# Designing a minibinder for a DUF5659 protein

The target is a bacterial protein containing a DUF5659 domain. Its binding site combines a short strand, the adjoining loop and neighboring helices.

Target sequence: MKNLPDQPETFSTADLGIAVFLITLGHELVRTNVIDQRRLVFHFRRKDNTDSLISKYLTGDAKAPAKKLFENYRSLRALAFAGTNNLK

Starting binder, 94 residues: SKKLKKIIKKVDKILDEEDEFVSVDEGLFRPPKGKNPEINFKKMIKKNIFQGVVFLRMLIDEFAEEEDEDDDENAELAMEMYEDVKEALKKRRQ

Backbone model:
């Protein structure tokens, strides 16, 4: 851990639903990493509306276009699957 | 299976309709287990047809990954859910 201040510029989550929602609403996925051999963590560059969108998701007020939401779900699920090496 | 692949094509055609917004919450990504999913699904499409379309399409992907002895049961369930969506879309146009 070389420096710590860069972390405030990202939002990190292992929740696939939140990750799919943020990507669908235009957030940039910066990197991913695997924890405990089972969970993929998604790291997004923060935007001015990141906290507002997370709040909407948690309170049940989040909405997104259906086709784009599903397309991003497929992409992130495939990434999580490949990252955890569950094919064998 | 061939049956799931046909259902996928039908559902993907419906999803190609743009600009339909759906609610995004934990329930969309973690469907109920063990109960009668058809009753919960009918309530979902009654509120928002495209919420049901997204849910069904995600469920089909999960069925395809299981690749086990339940393929016929999963395909039959997916077909029934697809028919519910088709009926709801038909009623909306009337």
């Amino acid at each position: 851990m070389k420096n710590l201040p860069d972390q405030p510029e990202t939002f990190s989550t292992a929740d696939l639903g939140i990750a799919v929602f943020l990507i669908t609403l235009g957030h940039e996925l910066v990197r991913t990493n695997v924890i405990d051999q089972r969970r993929l963590v998604f790291h997004f560059r923060r935007k001015d509306n990141t906290d507002s969108l997370i709040s909407k998701y948690l309170t049940g007020d989040a909405k997104a276009p259906a086709k784009k939401l599903f397309e991003n779900y497929r992409s992130l699920r495939a990434l999580a699957f490949a990252g955890t090496n569950n094919l064998k | 299976s061939k049956k799931l692949k046909k259902i996928i094509k039908k559902v993907d055609k419906i999803l190609d309709e743009e600009d339909e917004f759906v609610s995004v919450d934990e329930g969309l990504f973690r469907p109920p287990k063990g109960k009668n999913p058809e009753i919960n699904f009918k309530k979902m499409i009654k509120k928002n047809i495209f919420q049901g379309v997204v849910f069904l399409r995600m469920l089909i992907d999960e069925f395809a990954e299981e690749e086990d002895e339940d393929d016929d049961e999963n395909a039959e369930l997916a077909m029934e859910m697809y028919e519910d969506v088709k009926e709801a879309l038909k009623k909306r146009r009337q």

The binder begins with its strand paired against the target's Ala62 to Ala66 stretch and its third helix facing the target's Phe70, Tyr73, Arg74 and Arg77. Nothing here is measured: structures and binding effects are all computed predictions. Each candidate carries substitutions in the template, the best binder so far.

## The strand and its flanks

Binder Asp16 forms a salt bridge with target Lys67, and binder Glu20 a backbone hydrogen bond with target Ala66. What do D16E and E20L do to binding?

Predicted binding weakens, and the template stays. Both interactions survive, and Glu16 also rests against Lys67, so the contacts do not explain the loss.

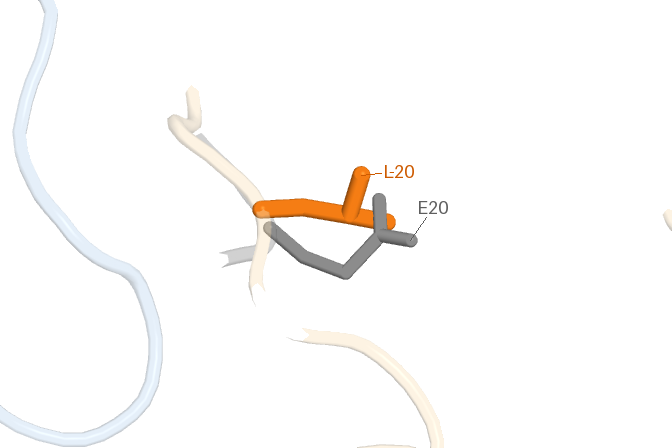
E20L, with the old side chain gray and the new one orange; target residues, blue in these close-ups, are too distant to appear. Each close-up shows one of several predicted models, with close polar atoms joined by dashes; the text follows the consensus of the predictions, so the two can differ.

Binder Phe21 lies on the target's Lys63, Ala64 and Pro65, while binder Asp25 grazes target Tyr57. Would F21W with D25S bind more poorly?

No, it is predicted to bind more strongly and becomes the template. Trp21 and Ser25 keep those contacts, and binder Glu26 gains a backbone hydrogen bond to Tyr57. The broader ring may cover the strand better, though either substitution could be responsible.

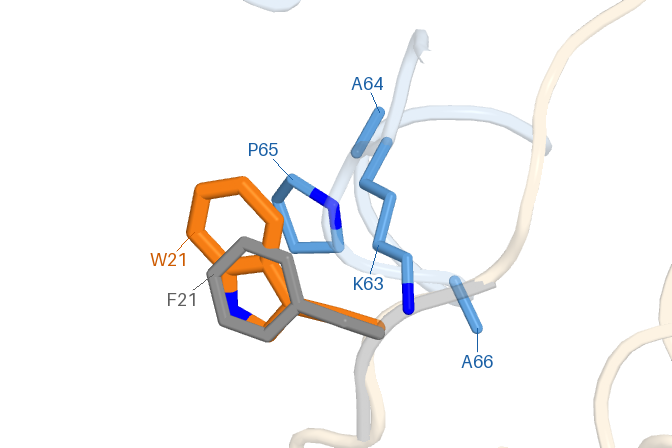
F21W beside target Lys63, Ala64, Pro65 and Ala66.

## The loop and the helices

The binder's Glu26 bonds to target Tyr57, its Asp61 touches target Phe70 and pairs with Arg74, and its Glu62 hydrogen-bonds to target Tyr73. Do E26P, D61Q and E62V make a stronger or weaker binder?

Stronger, by prediction, and all three carry forward. Pro26 nestles against the target's Tyr57 and Leu58, Gln61 lies along Arg74, and Val62 brushes Tyr73 and Arg77. Binder Phe29 also reaches Tyr57. Added nonpolar contact may outweigh the lost polar bonds.

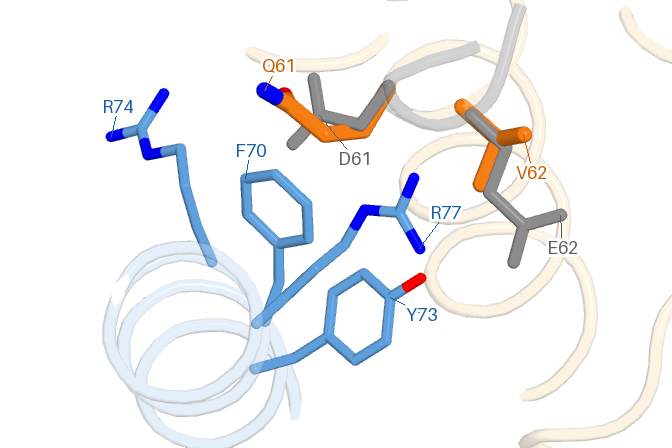
D61Q and E62V with target Phe70, Tyr73, Arg74 and Arg77.

Binder Lys10 and Lys42 have no lasting contact with the target. What is the predicted effect of K10E and K42L?

Neutral, so the template is kept. Neither new side chain engages the target, which probably explains the indifference.

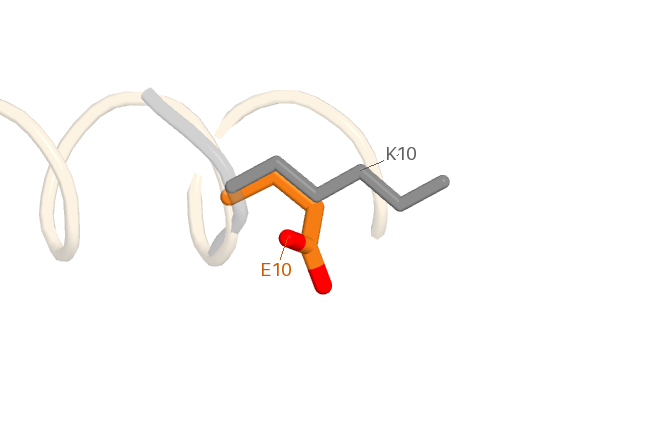
K10E, with no target residue near enough to draw.

Binder Leu15 touches target Ala66 and Phe70. Binder Arg57 also meets Phe70, near the like-charged target Arg74, and binder Val62 skims target Tyr73 and Arg77. What follows from L15M, R57L and V62D?

Predicted binding becomes much weaker. Met15 and Leu57 preserve the packing, while Asp62 loses touch with the target. Removing the apparent charge repulsion is not enough to help this combination, and the cause of the drop is unclear.

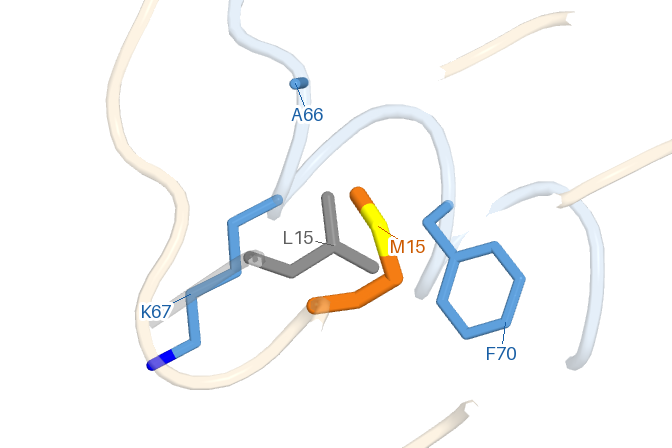
L15M beside target Ala66, Lys67 and Phe70.

Binder Leu28 grazes target Leu69, and binder Arg57 rests on target Phe70. Should we expect poorer binding from L28T with R57H?

Yes, far poorer. Thr28 makes no stable contact. His57 keeps Phe70 and hydrogen-bonds to target Arg74, which also gains a salt bridge from binder Asp12. However, binder Phe29, Met58 and Gln61 lose their packing against target Tyr57, Phe70 and Arg74, respectively, which may cost more than the new bonds return.

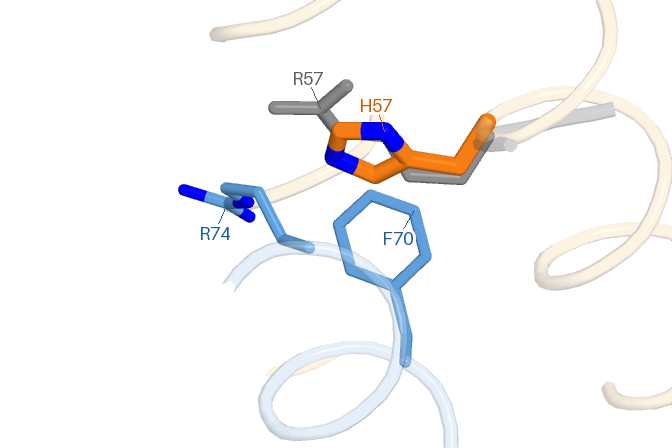
R57H with target Phe70 and Arg74.

## The strand and the aromatic face

In this template, binder Trp21 reaches target Leu25 as well as the strand. Binder Met58 covers target Phe70 and Tyr73, and binder Val62 skims Tyr73 and Arg77. Would W21F, M58I and V62E strengthen or weaken binding?

They are predicted to weaken it. Ile58 keeps both aromatic partners, and Glu62 bonds to Tyr73 and Arg77, but binder Phe21 falls short of Leu25. This fits a preference for the larger ring without proving it.

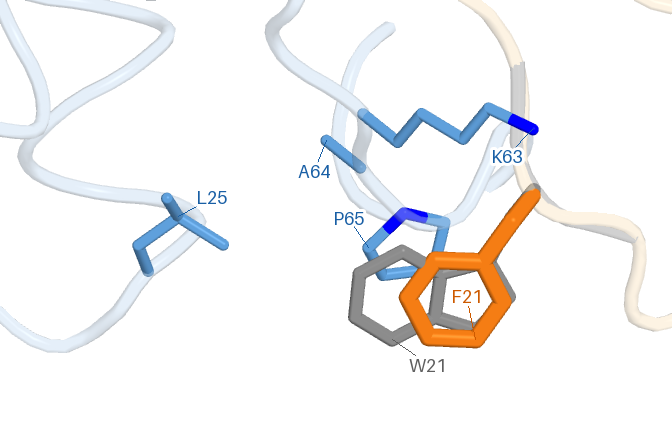
W21F with target Leu25, Lys63, Ala64 and Pro65.

Binder Leu15 sits against target Ala66 and Phe70, while the binder's Ser23 and Val62 lightly touch the target's strand region and helix, respectively. What is the effect of L15F, S23Q and V62A?

Strongly negative in the prediction, with no reliable bound arrangement. Phenylalanine might crowd the space that leucine fills, but there are no dependable contacts to check.

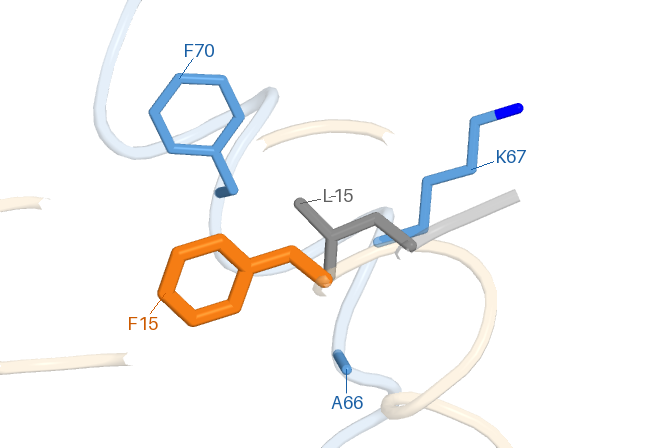
L15F laid onto the template's pose, beside target Ala66, Lys67 and Phe70.

## The edges of the interface

Neither binder Val53 nor Glu69 consistently touches the target. What consequence do V53A and E69A have?

Essentially none is predicted, and the template stands. Both alanines stay clear of the target, and binder Leu15 slips off target Ala66 without evident cost.

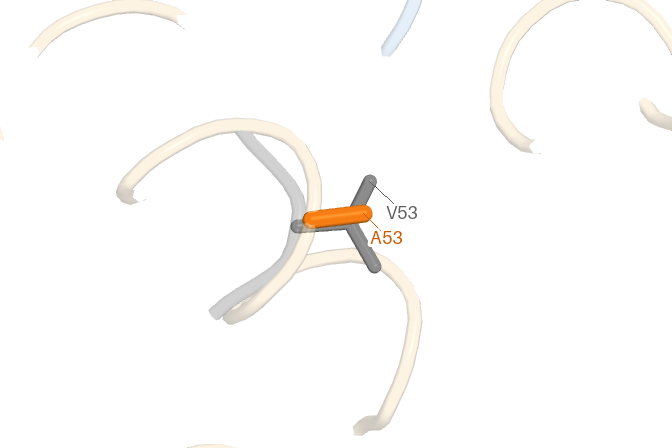
V53A, with no target residue close enough to show.

The binder's Glu20 bonds to the backbone of target Ala66, its Ser25 brushes target Tyr57 and Gly60, and its Glu65 pairs with target Arg77. Is the candidate with E20I, S25Y and E65S a poorer binder?

Yes, according to the model. Ile20 keeps the backbone bond and Tyr25 only grazes Tyr57, while Ser65 cannot form the salt bridge. Binder Pro26, Phe29 and Val54 each lose a contact, and new packing around target Lys67 apparently fails to compensate.

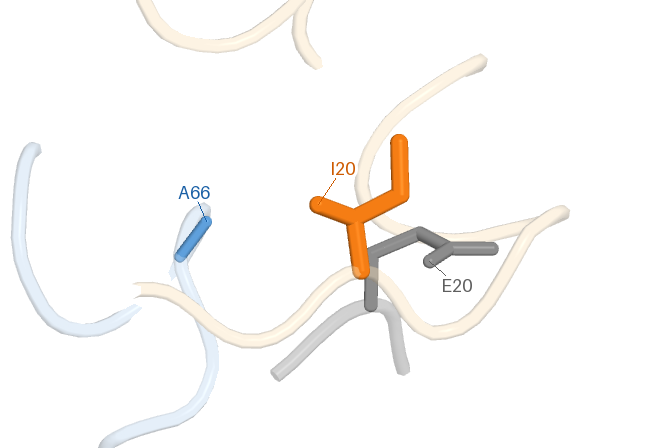
E20I beside target Ala66.

Starting again from binder Ser25, near target Tyr57, and binder Glu65, paired with target Arg77, would S25P and E65K give stronger or weaker binding?

Much weaker binding is predicted. Lys65 reaches target Phe81 but sets a positive charge beside Arg77, probably turning attraction into repulsion. Pro25 may also reshape the loop, since binder Pro26 leaves target Leu58 and binder Phe29 trades target Tyr57 for Leu69.

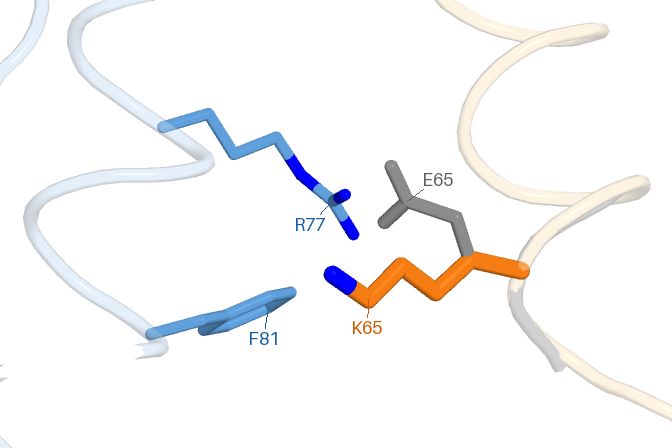
E65K with target Arg77 and Phe81.

## Around the paired strands

Binder Trp21 spans the target's Leu25 and strand, and binder Arg57 leans on target Phe70. How do W21R and R57Y affect binding?

Very negatively, in the model. Arg21 hydrogen-bonds to the backbone of target Lys63 but gives up Leu25. Binder Tyr57 contacts target Phe70, Tyr73 and Arg74, yet binder Val54 loses target Ala66 and binder Gln61 loses Arg74. The bulky ring may be displacing its helix.

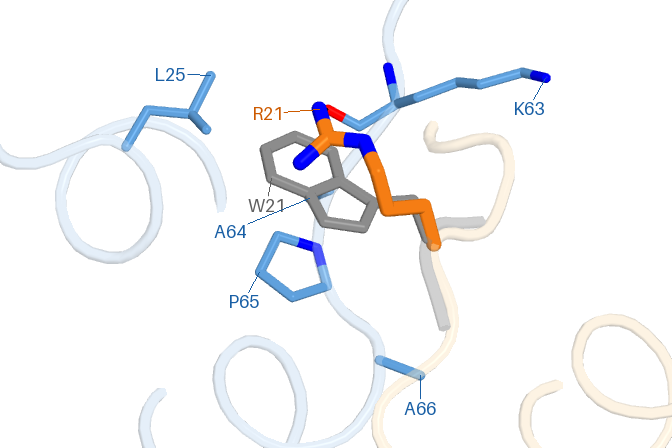
W21R with target Leu25, Lys63, Ala64, Pro65 and Ala66.

Binder Asp16 pairs with target Lys67, while binder Glu20 and Val54 meet target Ala66 through backbone and side chain, respectively. What comes of D16E, E20D and V54R?

Predicted binding falls sharply, and no trustworthy complex emerges. A long, charged arginine in valine's snug nonpolar position is a plausible cause, though it is not tested alone.

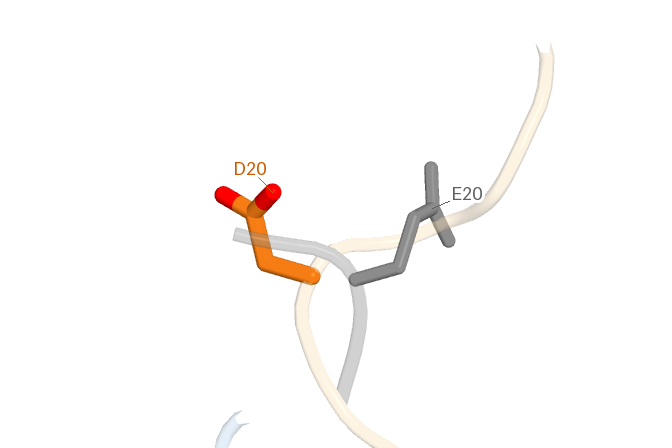
E20D, with no target residue within drawing range.

Binder Glu20 holds target Ala66 by its backbone, and binder Ser23 just reaches target Ala62 and Lys63. Would E20R with S23A bind more poorly?

No, predicted binding is comparable, and the template remains. The contacts persist despite the reversed charge, suggesting that position 20 contributes chiefly through its backbone.

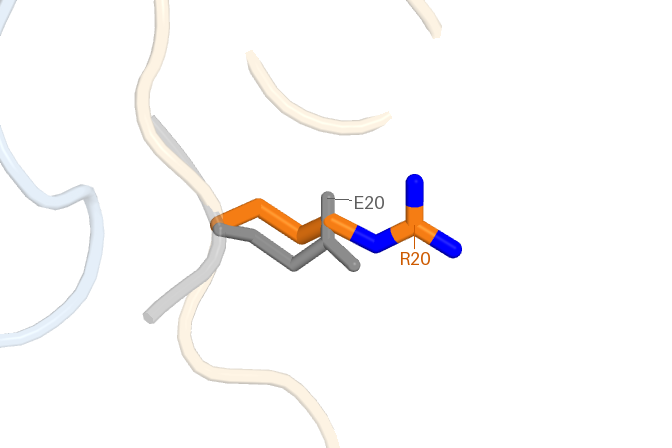
E20R, with no target residue near enough to appear.

Binder Val24 sits among the target's Phe21, Tyr57, Lys63, Ala64 and Leu69, with a backbone bond to Ala62. Binder Phe29 covers the target's Gly17, Val20, Tyr57 and Tyr73. Do V24Y and F29V make a stronger or weaker binder?

A far weaker one is predicted. Tyr24 keeps the backbone bond and extends to Gly17 and Val20, but leaves Lys63 and Ala64. Val29 retains only Gly17. Moving the ring to position 24 seems to fill this hydrophobic patch less well.

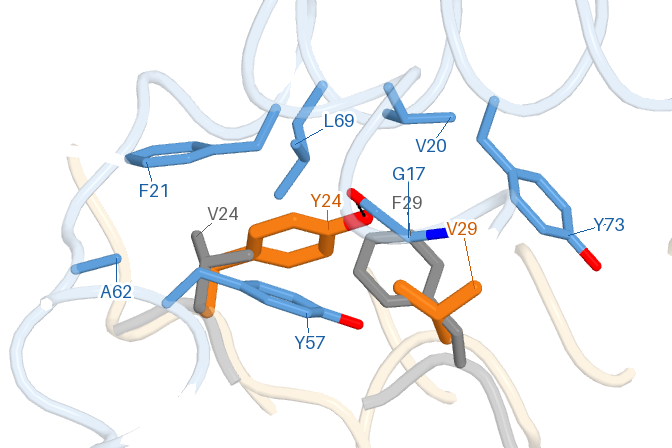
V24Y and F29V with target Gly17, Val20, Phe21, Tyr57, Ala62, Leu69 and Tyr73.

Binder Leu15 and Met58 share target Phe70, and binder Val22 touches target Ala66 while bonding to the backbone of Ala64. What is the effect of L15R, V22L and M58V?

Strongly negative, by prediction. Leu22 keeps its contacts, but Arg15 disengages, Val58 holds only target Tyr73, and binder Val54 loses Ala66. Stripping nonpolar cover from Phe70 and Ala66 is a likely reason.

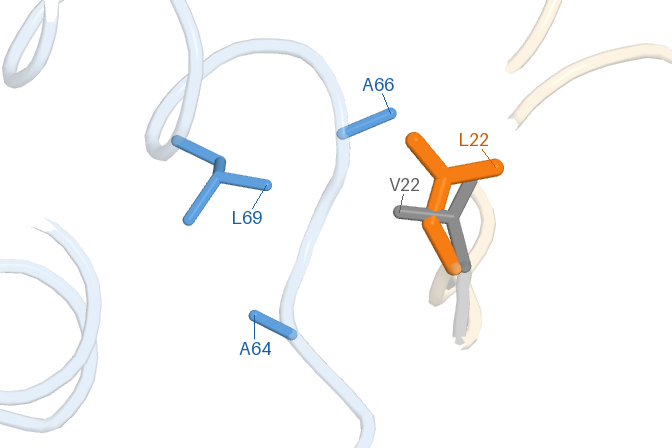
V22L beside target Ala64, Ala66 and Leu69.

## What the target wants

The best design carries F21W, D25S, E26P, D61Q and E62V. It is predicted to bind far better than the starting binder, with a confidently modelled interface.

Its sequence: SKKLKKIIKKVDKILDEEDEWVSVSPGLFRPPKGKNPEINFKKMIKKNIFQGVVFLRMLIQVFAEEEDEDDDENAELAMEMYEDVKEALKKRRQ

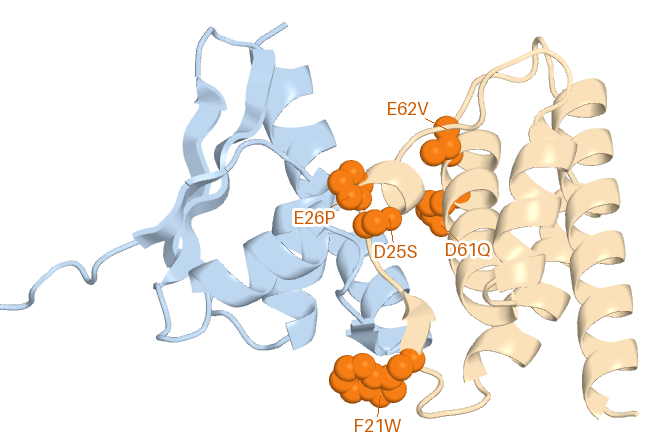
The final complex, with the target pale blue, the binder pale orange and side chains that differ from the start as orange spheres.

The predictions favor a paired strand surrounded by well-fitted nonpolar side chains, although grouped substitutions leave individual contributions uncertain. Binder positions 20, 22 and 24 supply backbone hydrogen bonds to the target's Ala66, Ala64 and Ala62. A large aromatic suits binder position 21, a compact valine position 24, proline position 26 and phenylalanine position 29.

Around target Ala66 and Phe70, the predictions favor the binder's Leu15, Val54 and Met58. Acidic residues at binder positions 16 and 65 complement target Lys67 and Arg77, while uncharged Gln61 and Val62 serve without salt bridges. Binder Arg57 is worth keeping despite its positive neighbor, since every candidate replacing it fares far worse in the model.

The predictions argue against charges at binder positions 15 and 54, a positive charge at 65, smaller side chains at 21 and 29, and trading established packing for extra polar bonds.